# Side-chain substitutions in a minibinder against a phage neck terminator protein

The site on this phage neck terminator protein from Planococcaceae poses a mixed chemical problem. Nonpolar side chains lie among charged ones and beside loops with exposed backbone, so a binder must cover the greasy surface while replacing the hydrogen bonds that polar groups would otherwise make with water.

Target sequence, possibly a single domain of the protein: MIAYDDWWLPLQRGLTAYVDKLVIQAETIGEQPKYPFVAIKQTSPAIGVGQPSIFTNSDGTQTIEQDYEMVLSITCYGATIESAADLASKARNYFLGKGTVELSDANIAIVDVLATINRDVFLTVDYERRVGFDVRLRLRDTETYAIDVIEKVTINVEEGG

Starting binder, 79 residues: HPPPPLPLEEQPSGDRYYRAYLEFYRAWREQVGSPNSREDDAAQREYVRLFFQAVDLYERGDYRGLRRFLRRLRRRRRQ

Predicted starting complex, target first:
């Protein structure tokens, strides 16, 4: 499946540089950091999209490609609603702008930024100074491997058929 | 009883960053020591500075240097 190093490192580094605040994985046990910060939760495992593509390369290796999609919940915490909202707006802008290019360099496509952050949405999702949005990502897992030549075929007895 | 985890340099590459991040986060948390925090701009600036020092060591493959950095960070904790 998709390894964490393939998406978590580029995402965490890029977003942290952009918002200049702590970015952590959500559900880190009971230890809330200093405000303000961003918590990211993978709300579903990476799920395959469409059928895998399998083809044989000219050198005899075989390649399998499978696209996967996952949804991340981005939640920004602050001591005040303004702090949480400001951080969420900045984090969302990363995914709408610079993050598109940066994550693409790491083979991560941003499919959609599903939630909209505005002043009305704060009343809906603000539990204890939290403002959040969802992001849908698409990744491609590519594996190339040598295939053994089919062993000598002495079993074909359907000549005549 | 599971065996102790391998050192970072011996971890499989597909999981190594995640484990390094967890060690960094724990070390940083021990430094600040405060749960349920108020806003603290100085702590956030220091976190970001330290985070990029750790990431730089990781991306160079200097895992021994990263471990020394994390141990030093952990020992600064107290007050």
């Amino acid at each position: 499946m998709i390894a964490y190093d393939d998406w978590w490192l580029p995402l965490q580094r890029g977003l942290t540089a952009y918002v200049d605040k702590l970015v952590i994985q959500a559900e880190t046990i009971g230890e809330q950091p200093k405000y303000p910060f961003v918590a990211i939760k993978q709300t579903s495992p990476a799920i395959g999209v469409g059928q895998p593509s399998i083809f044989t390369n000219s050198d005899g290796t075989q390649t399998i490609e499978q696209d996967y999609e996952m949804v991340l919940s981005i939640t920004c915490y602050g001591a005040t609603i303004e702090s949480a909202a400001d951080l969420a707006s900045k984090a969302r802008n990363y995914f709408l702008g610079k993050g598109t290019v940066e994550l693409s360099d790491a083979n991560i496509a941003i499919v959609d930024v599903l939630a909209t952050i505005n002043r009305d949405v704060f009343l809906t999702v603000d539990y204890e100074r939290r403002v959040g949005f969802d992001v849908r990502l698409r990744l491609r897992d590519t594996e190339t491997y040598a295939i053994d030549v089919i062993e000598k075929v002495t079993i074909n007895v359907e000549e005549g058929g | 009883h599971p065996p102790p985890p391998l050192p970072l340099e011996e971890q499989p590459s597909g999981d190594r960053y995640y484990r390094a991040y967890l060690e960094f986060y724990r070390a940083w948390r021990e430094q600040v020591g405060s749960p349920n925090s108020r806003e603290d701009d100085a702590a956030q600036r220091e976190y970001v500075r330290l985070f990029f020092q750790a990431v730089d060591l990781y991306e160079r493959g200097d895992y021994r240097g990263l471990r020394r950095f994390l141990r030093r960070l952990r020992r600064r904790r107290r007050q």

The binder met the target with two helices and the loop connecting them. Each trial applied substitutions to the working design, the best one so far, and was compared with it. All structures and binding outcomes here were computed by a structure prediction model, and none was measured experimentally.

## Trial 1

Gly14 to Ser, Ser34 to Glu and Glu39 to Gln came out far behind in the prediction. Gly14, just before the first helix, had only grazed the target. In the connecting loop, Ser34 had hydrogen-bonded to target Lys34, and Glu39 to target Ser83 and the Ala79 backbone. A neutral amide may serve the latter site less well than a carboxylate, but the variant could not be placed reliably, leaving the cause open.

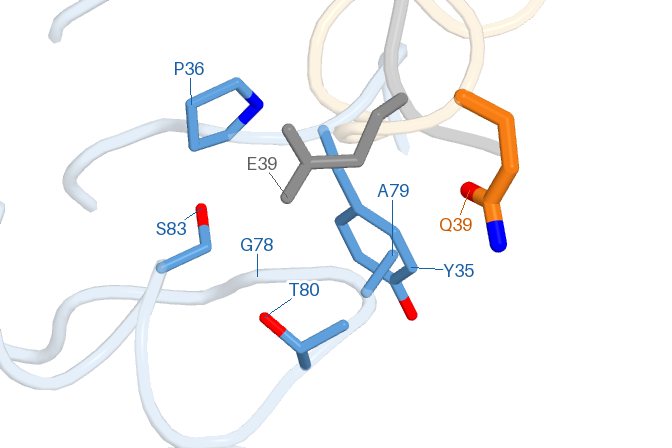
Glu39 to Gln, overlaid on the earlier pose near target Tyr35, Ala79 and Ser83, with the old side chain gray, the new one orange and target residues blue. Here and below, any dashes link polar atoms that lie close in one sampled model; the description keeps to bonds found in a majority of the models.

## Trial 2

With Tyr18 to Leu and Arg38 to Ser, the design fell far behind in the prediction. Leu18, in the first helix, kept the backbone hydrogen bond to target Asp5 but lost the ring's packing against target Tyr4 and Gln25. Nearby, binder Tyr21 let go of target Trp8 and Gln25. Ser38 preserved the loop's backbone pairing with target Tyr35, making the missing ring the likelier cause.

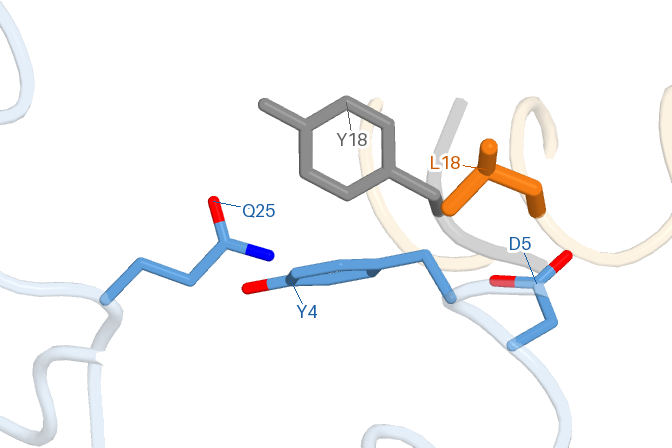
Tyr18 to Leu beside target Tyr4, Asp5 and Gln25.

## Trial 3

Tyr17 to Phe and Glu39 to Asp came out behind. Tyr17, early in the first helix, had rested against target Asp5, Trp8 and Leu9 and hydrogen-bonded to Asp5 and Gln12. Phenylalanine, which lacks the hydroxyl, made no lasting contact, and the binder shifted. Asp39 retained the bonds to target Ala79 and Ser83, suggesting that the cost lay mainly at position 17.

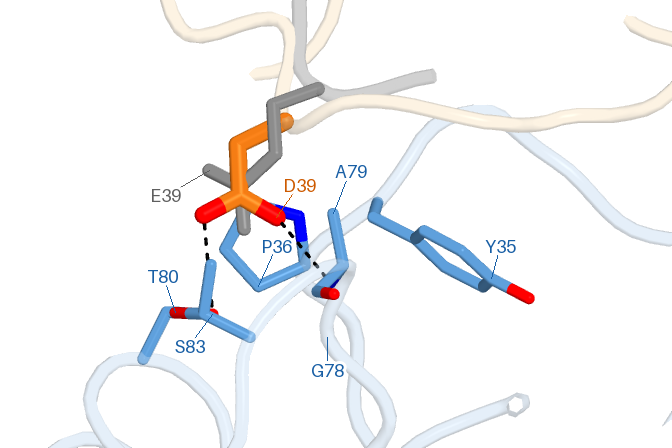
Glu39 to Asp among target Tyr35, Pro36, Ala79 and Ser83.

## Trial 4

The combination of Tyr25 to Trp, Trp28 to Val and Asp40 to Thr finished far behind. On the first helix, Tyr25 had touched target Ile24 and Thr28 and bonded to the Glu31 backbone, while Trp28 had covered target Leu22 and Pro33. Loop residue Asp40 had lain against target Lys34. Resizing both aromatics may have spoiled their fit, although no dependable pose emerged to show it.

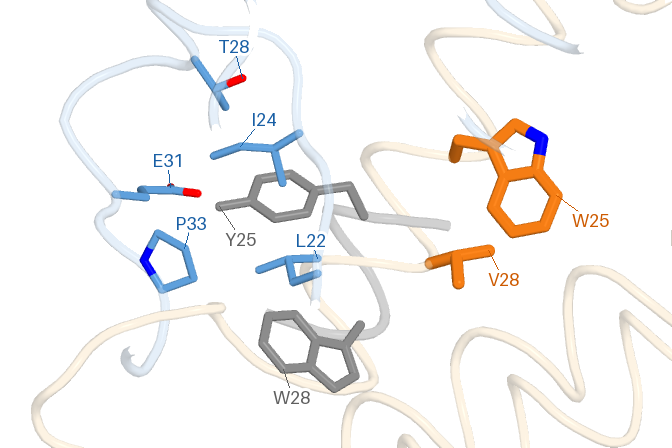
Tyr25 to Trp and Trp28 to Val, overlaid on the earlier pose near target Leu22, Ile24, Glu31 and Pro33.

## Trial 5

Tyr18 to Glu and Arg29 to Met left the design behind in the prediction. Neither new residue held on to the target, and the binder moved. Arg29, late in the first helix, had donated a hydrogen bond to the target Glu31 backbone, which a methionine side chain cannot do. Glu18 replaced a ring with a negative charge near target Asp5, plausibly an unfavorable pairing.

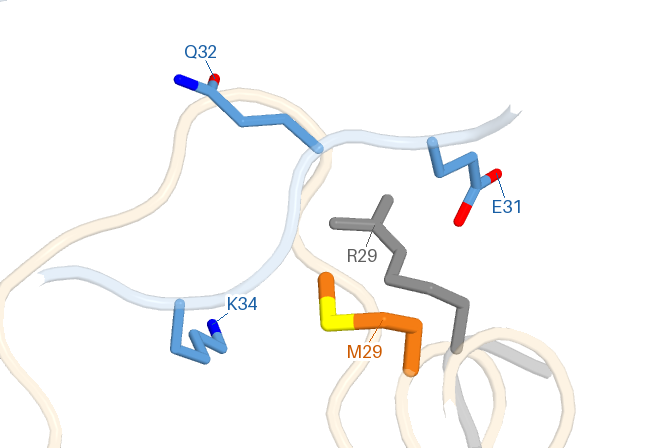
Arg29 to Met near target Glu31, Gln32 and Lys34, with the old binder overlaid on the new pose.

## Trial 6

A variant carrying Tyr18 to Ile, Arg38 to Tyr and Phe52 to Tyr came out far behind. Its position on the target was uncertain. Isoleucine removed the ring that had met target Tyr4 and Gln25, and Tyr52 added a hydroxyl where the second helix had lain against target Thr16 and Ala17. Either change, or the new ring in the loop, could have contributed.

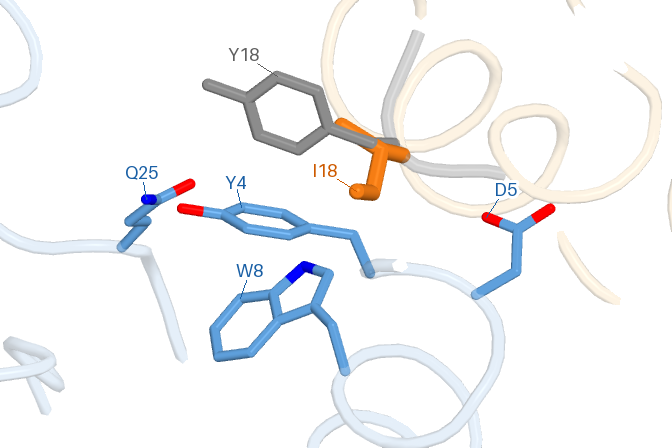
Tyr18 to Ile, overlaid on the earlier pose beside target Tyr4, Asp5, Trp8 and Gln25.

## Trial 7

Tyr17 to Phe, Ser37 to Ile and Arg38 to Tyr ended far behind in the prediction. The variant lacked the hydroxyl suited to target Gln12 and placed bulky, largely nonpolar groups where the binder loop had run alongside target Tyr35. Without a trustworthy pose, these effects could not be separated.

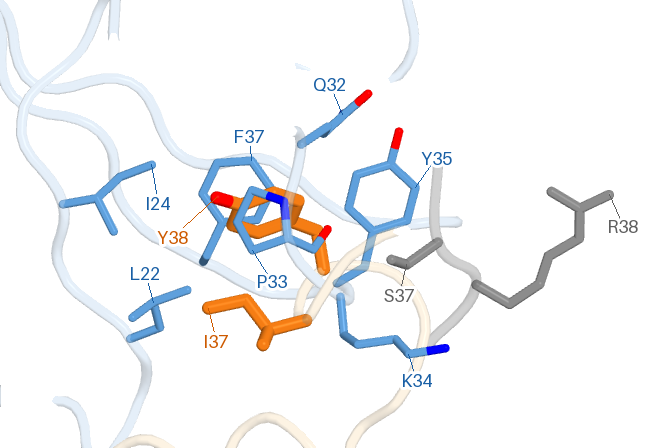
Ser37 to Ile and Arg38 to Tyr, overlaid on the earlier pose near target Pro33, Lys34 and Tyr35.

## Trial 8

Together, Tyr18 to Ile and Glu59 to Tyr fell far behind. Glu59, on the second helix, had formed a salt bridge with target Arg13, which neutral tyrosine cannot reproduce. Losing that charge along with the ring at position 18 may explain why the model found no convincing placement.

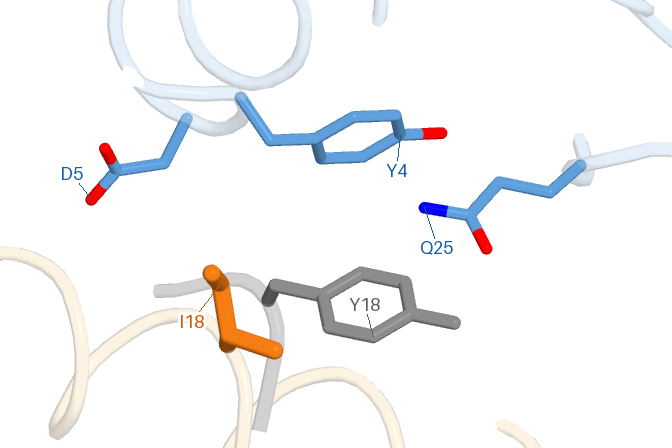
Tyr18 to Ile near target Tyr4, Asp5 and Gln25.

## Trial 9

Arg16 to Leu, Ala43 to Leu and Tyr58 to Arg came out far behind. On the second helix, Leu43 gained packing against target Lys34, and Arg58 still touched target Leu9. However, the binder shifted, and its residues 16 and 17 lost their backbone hydrogen bonds to target Asp5. An aspartate is well suited to cap the free amides at the start of a helix, so disturbing this arrangement probably outweighed the added packing.

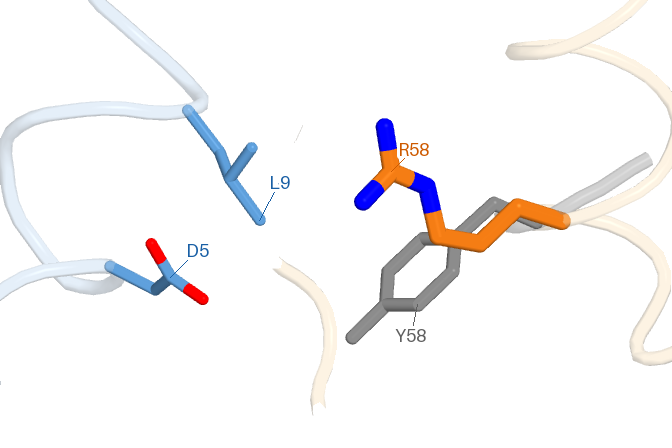
Tyr58 to Arg beside target Asp5 and Leu9.

## Trial 10

Tyr21 to Ser and Glu39 to Asp came out ahead in the prediction, and both entered the working design. Tyr21, on the first helix, had pressed against target Trp8 and Gln12 and bonded to the Gln25 backbone. The much smaller serine hydrogen-bonded to Trp8, and binder Tyr25 gained contact with target Leu22, perhaps because the helix had more room to settle.

Asp39 kept the bonds to target Ala79 and Ser83 while exchanging contact with target Tyr35 for Pro36. Since Asp39 had also appeared in trial 3, it did not guarantee a gain, and neither substitution was tested alone.

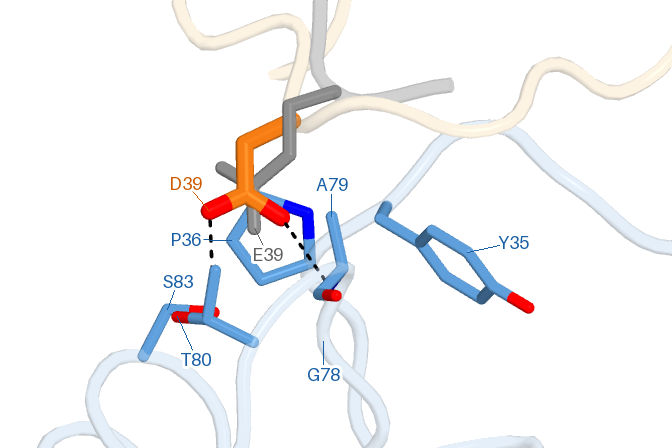
Glu39 to Asp with target Tyr35, Pro36, Ala79 and Ser83.

## Trial 11

The pairing of Tyr17 to Phe with Arg29 to Tyr finished behind the new working design. Tyr29 spread across target Ile24, Glu31, Gln32 and Pro33, where arginine had only brushed Glu31. Phe17 retained contact with target Leu9 but lost Asp5, Trp8 and Gln12, and binder Gly14 and Arg16 also released target Asp5. Broader packing at one end of the helix apparently did not repay the losses at the other.

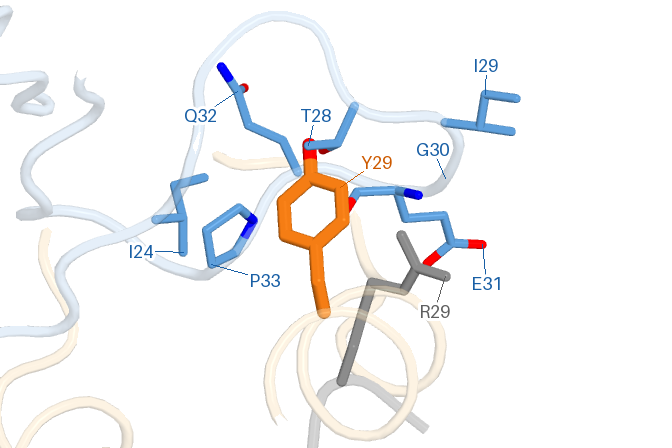
Arg29 to Tyr near target Ile24, Glu31, Gln32 and Pro33.

## Trial 12

Leu22 to Gln, Ser37 to Gly and Asp41 to Glu moved the design ahead in the prediction, and all were carried forward. On the first helix, Gln22 traded leucine's contact with target Thr28 for packing and a hydrogen bond with target Gln25. On the second, Glu41 formed a salt bridge with target Lys21, which the shorter aspartate had scarcely reached.

Gly37, like the serine before it, made little contact, though its flexibility may have helped the loop adjust: binder Asp40 gained a salt bridge with target Lys34. The new polar pairings offer a plausible explanation, but no substitution can be credited individually.

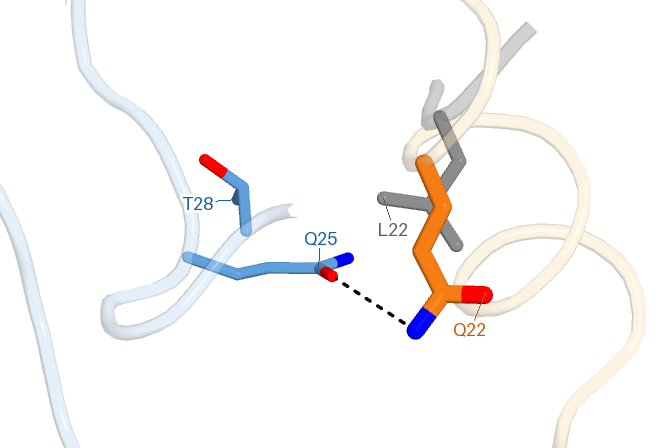
Leu22 to Gln beside target Gln25 and Thr28.

## Trial 13

With Tyr18 to Leu, Arg29 to Tyr and Glu30 to Ala, the design came out behind. Tyr18 had by now been packed against target Tyr4, Trp8 and Gln25, of which leucine retained only Tyr4. Tyr29 added contact with target Pro33, while position 30 stayed clear of the target in both forms. The reduced coverage at position 18 seemed the likeliest cost.

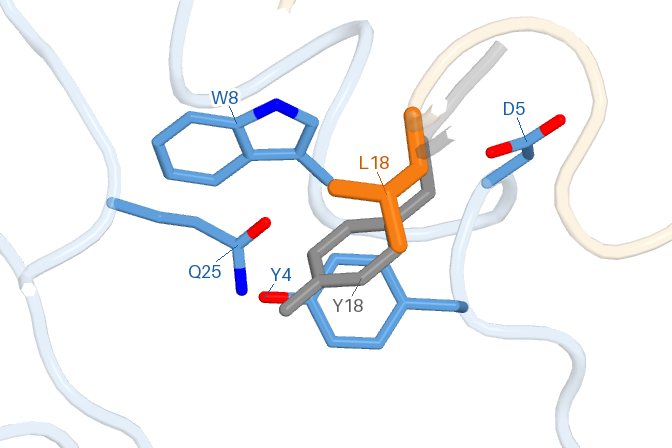
Tyr18 to Leu among target Tyr4, Asp5, Trp8 and Gln25.

## Trial 14

Tyr18 to Leu and Arg29 to Tyr, with Glu30 unchanged, fell behind as well, so the preceding loss had not required Ala30. Leu18 reached target Tyr4 and Gln25 but not Trp8. Tyr29 hydrogen-bonded to the backbone of target Glu31 and Gln32, while binder Tyr25 lost its own bond to Glu31, suggesting that the tyrosines competed for the same loop.

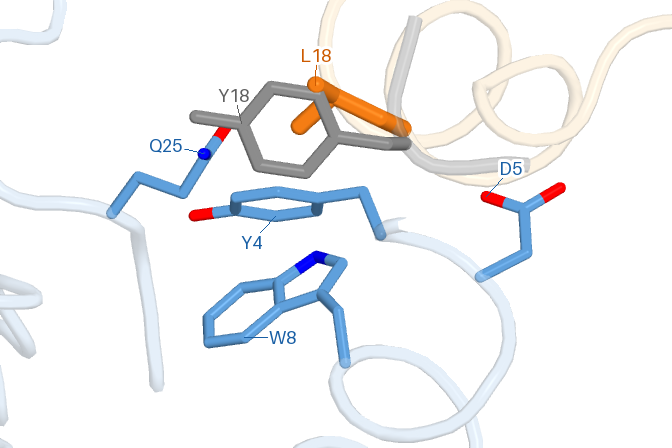
Tyr18 to Leu with target Tyr4, Asp5, Trp8 and Gln25.

## Trial 15

Gly37 to Met and Glu59 to Phe came out far behind in the prediction. No reliable complex was obtained. Phenylalanine removed the charge that had paired with target Arg13, and methionine may have restricted the loop near target Tyr35 and Ala79.

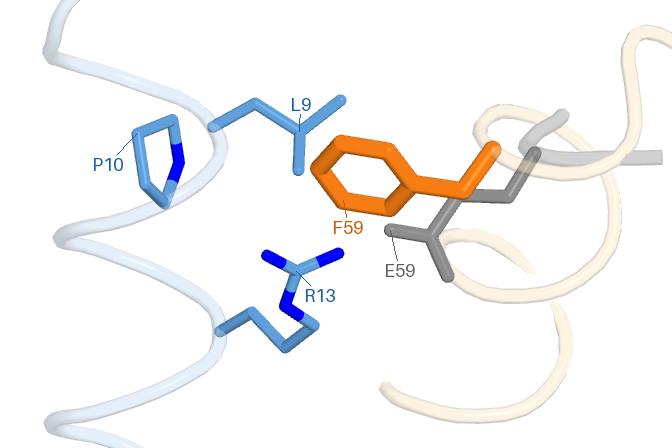
Glu59 to Phe, overlaid on the earlier pose near target Leu9, Pro10 and Arg13.

## Trial 16

Arg26 to Asn, Gly33 to Asp and Glu59 to Asp put the design far behind, with its placement unresolved. Arg26 had made no persistent contact, and Gly33 had only skimmed target Lys34. Asp59 kept the negative charge but may have been too short to engage target Arg13. Alternatively, the turn out of the first helix may have needed glycine's backbone freedom.

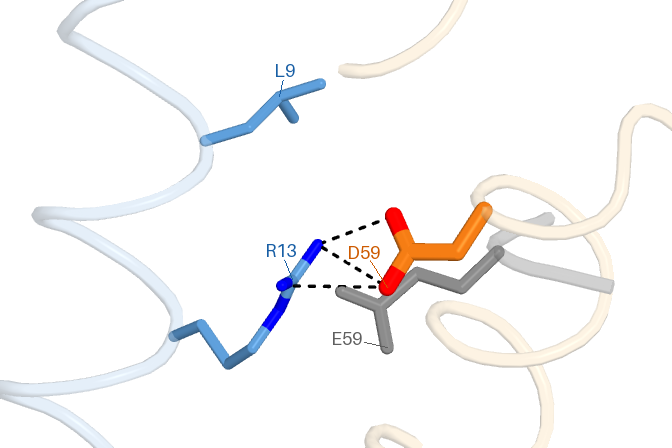
Glu59 to Asp beside target Leu9 and Arg13.

## Trial 17

Tyr17 to Trp and Pro35 to His came out about level in the prediction and were not retained. Trp17 lost packing against target Trp8 but preserved the contacts with Asp5 and Leu9 and the hydrogen bond to Gln12. Its ring carries a donor, which may explain why it was tolerated when variants with Phe17 were not. His35 paired with the target Gln32 backbone, a gain possibly offset by lost bonds from binder Tyr18 and Gln22 to target Gln25.

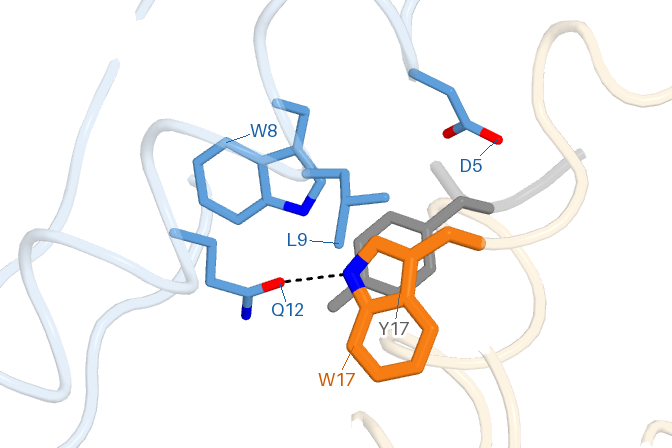
Tyr17 to Trp among target Asp5, Trp8, Leu9 and Gln12.

## Trial 18

A design with Tyr25 to Trp and Asp39 to Arg ended far behind. Tyr25 had lain against target Leu22 and Pro33 while bonding to the Glu31 and Gln32 backbone, a geometry that tryptophan might not match. Arg39 put a long, positive donor where a compact acceptor had met target Ala79 and Ser83. The pose was too uncertain to assign the loss to either.

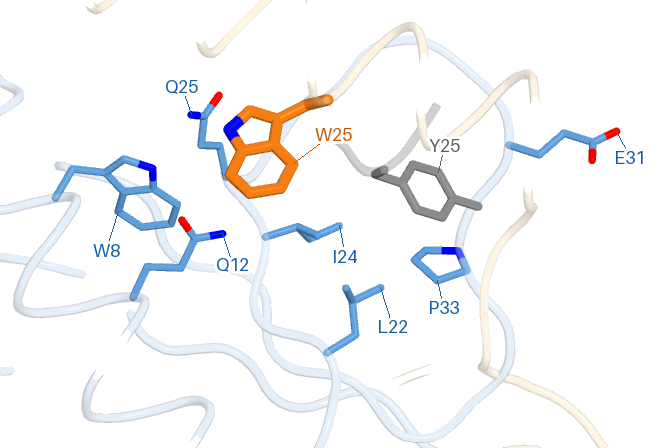
Tyr25 to Trp, overlaid on the earlier pose near target Leu22, Ile24, Glu31 and Pro33.

## Trial 19

Tyr17 to Phe, Arg29 to Tyr and Phe51 to Asn came out far behind in the prediction. Phe51, on the second helix, had covered target Gln12, Arg13 and Thr16, a surface that small, polar asparagine would struggle to span. The variant had no credible pose. Phe17 and Tyr29 had cost less in trial 11, which implicates Asn51, although the working design had changed in between.

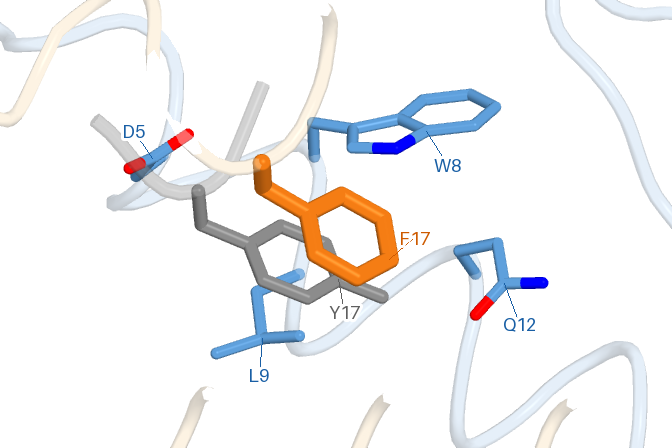
Tyr17 to Phe near target Asp5, Trp8, Leu9 and Gln12.

## The resulting design

The best design was that of trial 12, far ahead of the start in the prediction and with a confidently modelled interface. It carried Tyr21 to Ser, Leu22 to Gln, Ser37 to Gly, Glu39 to Asp and Asp41 to Glu.

Final sequence: HPPPPLPLEEQPSGDRYYRASQEFYRAWREQVGSPNGRDDEAAQREYVRLFFQAVDLYERGDYRGLRRFLRRLRRRRRQ

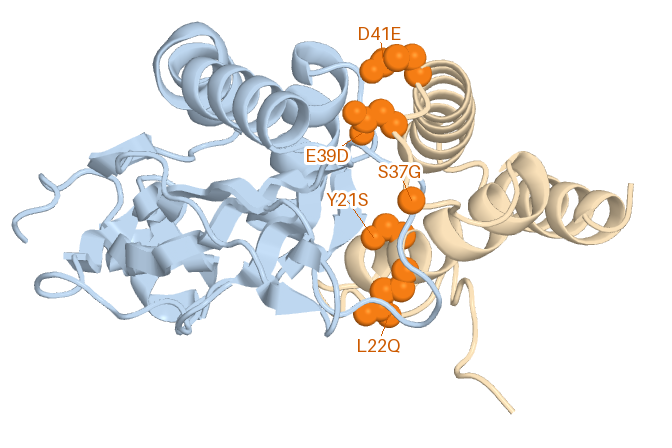
The final complex, with the target pale blue, the binder pale orange and side chains that differ from the start as orange spheres.

## What this target wants from a binder

The predictions favor a first helix that presents its opening backbone amides to target Asp5. They prefer an aromatic with a hydrogen-bond donor at binder position 17, facing target Leu9 and Gln12, and tyrosine at 18, against target Tyr4, Trp8 and Gln25. Further along, they favor polar Ser21 and Gln22 toward target Trp8 and Gln25, with binder Tyr25 and Trp28 covering target Leu22.

In the loop and second helix, the favored design directs acidic side chains from position 39 to target Ala79 and Ser83, from 40 to Lys34, from 41 to Lys21 and from 59 to Arg13. Binder Phe51 and Phe52 cover the surface around target Thr16, and binder Gln44, which was never varied, hydrogen-bonds to exposed target backbone.

The predictions argue against phenylalanine at binder position 17, removing the rings at 18 or 51, giving up the acid at 39, or replacing Glu59. Extra packing at 29 or 43 did not rescue designs that loosened the start of the first helix. Because substitutions were always made in groups, these preferences for individual positions remain inferences.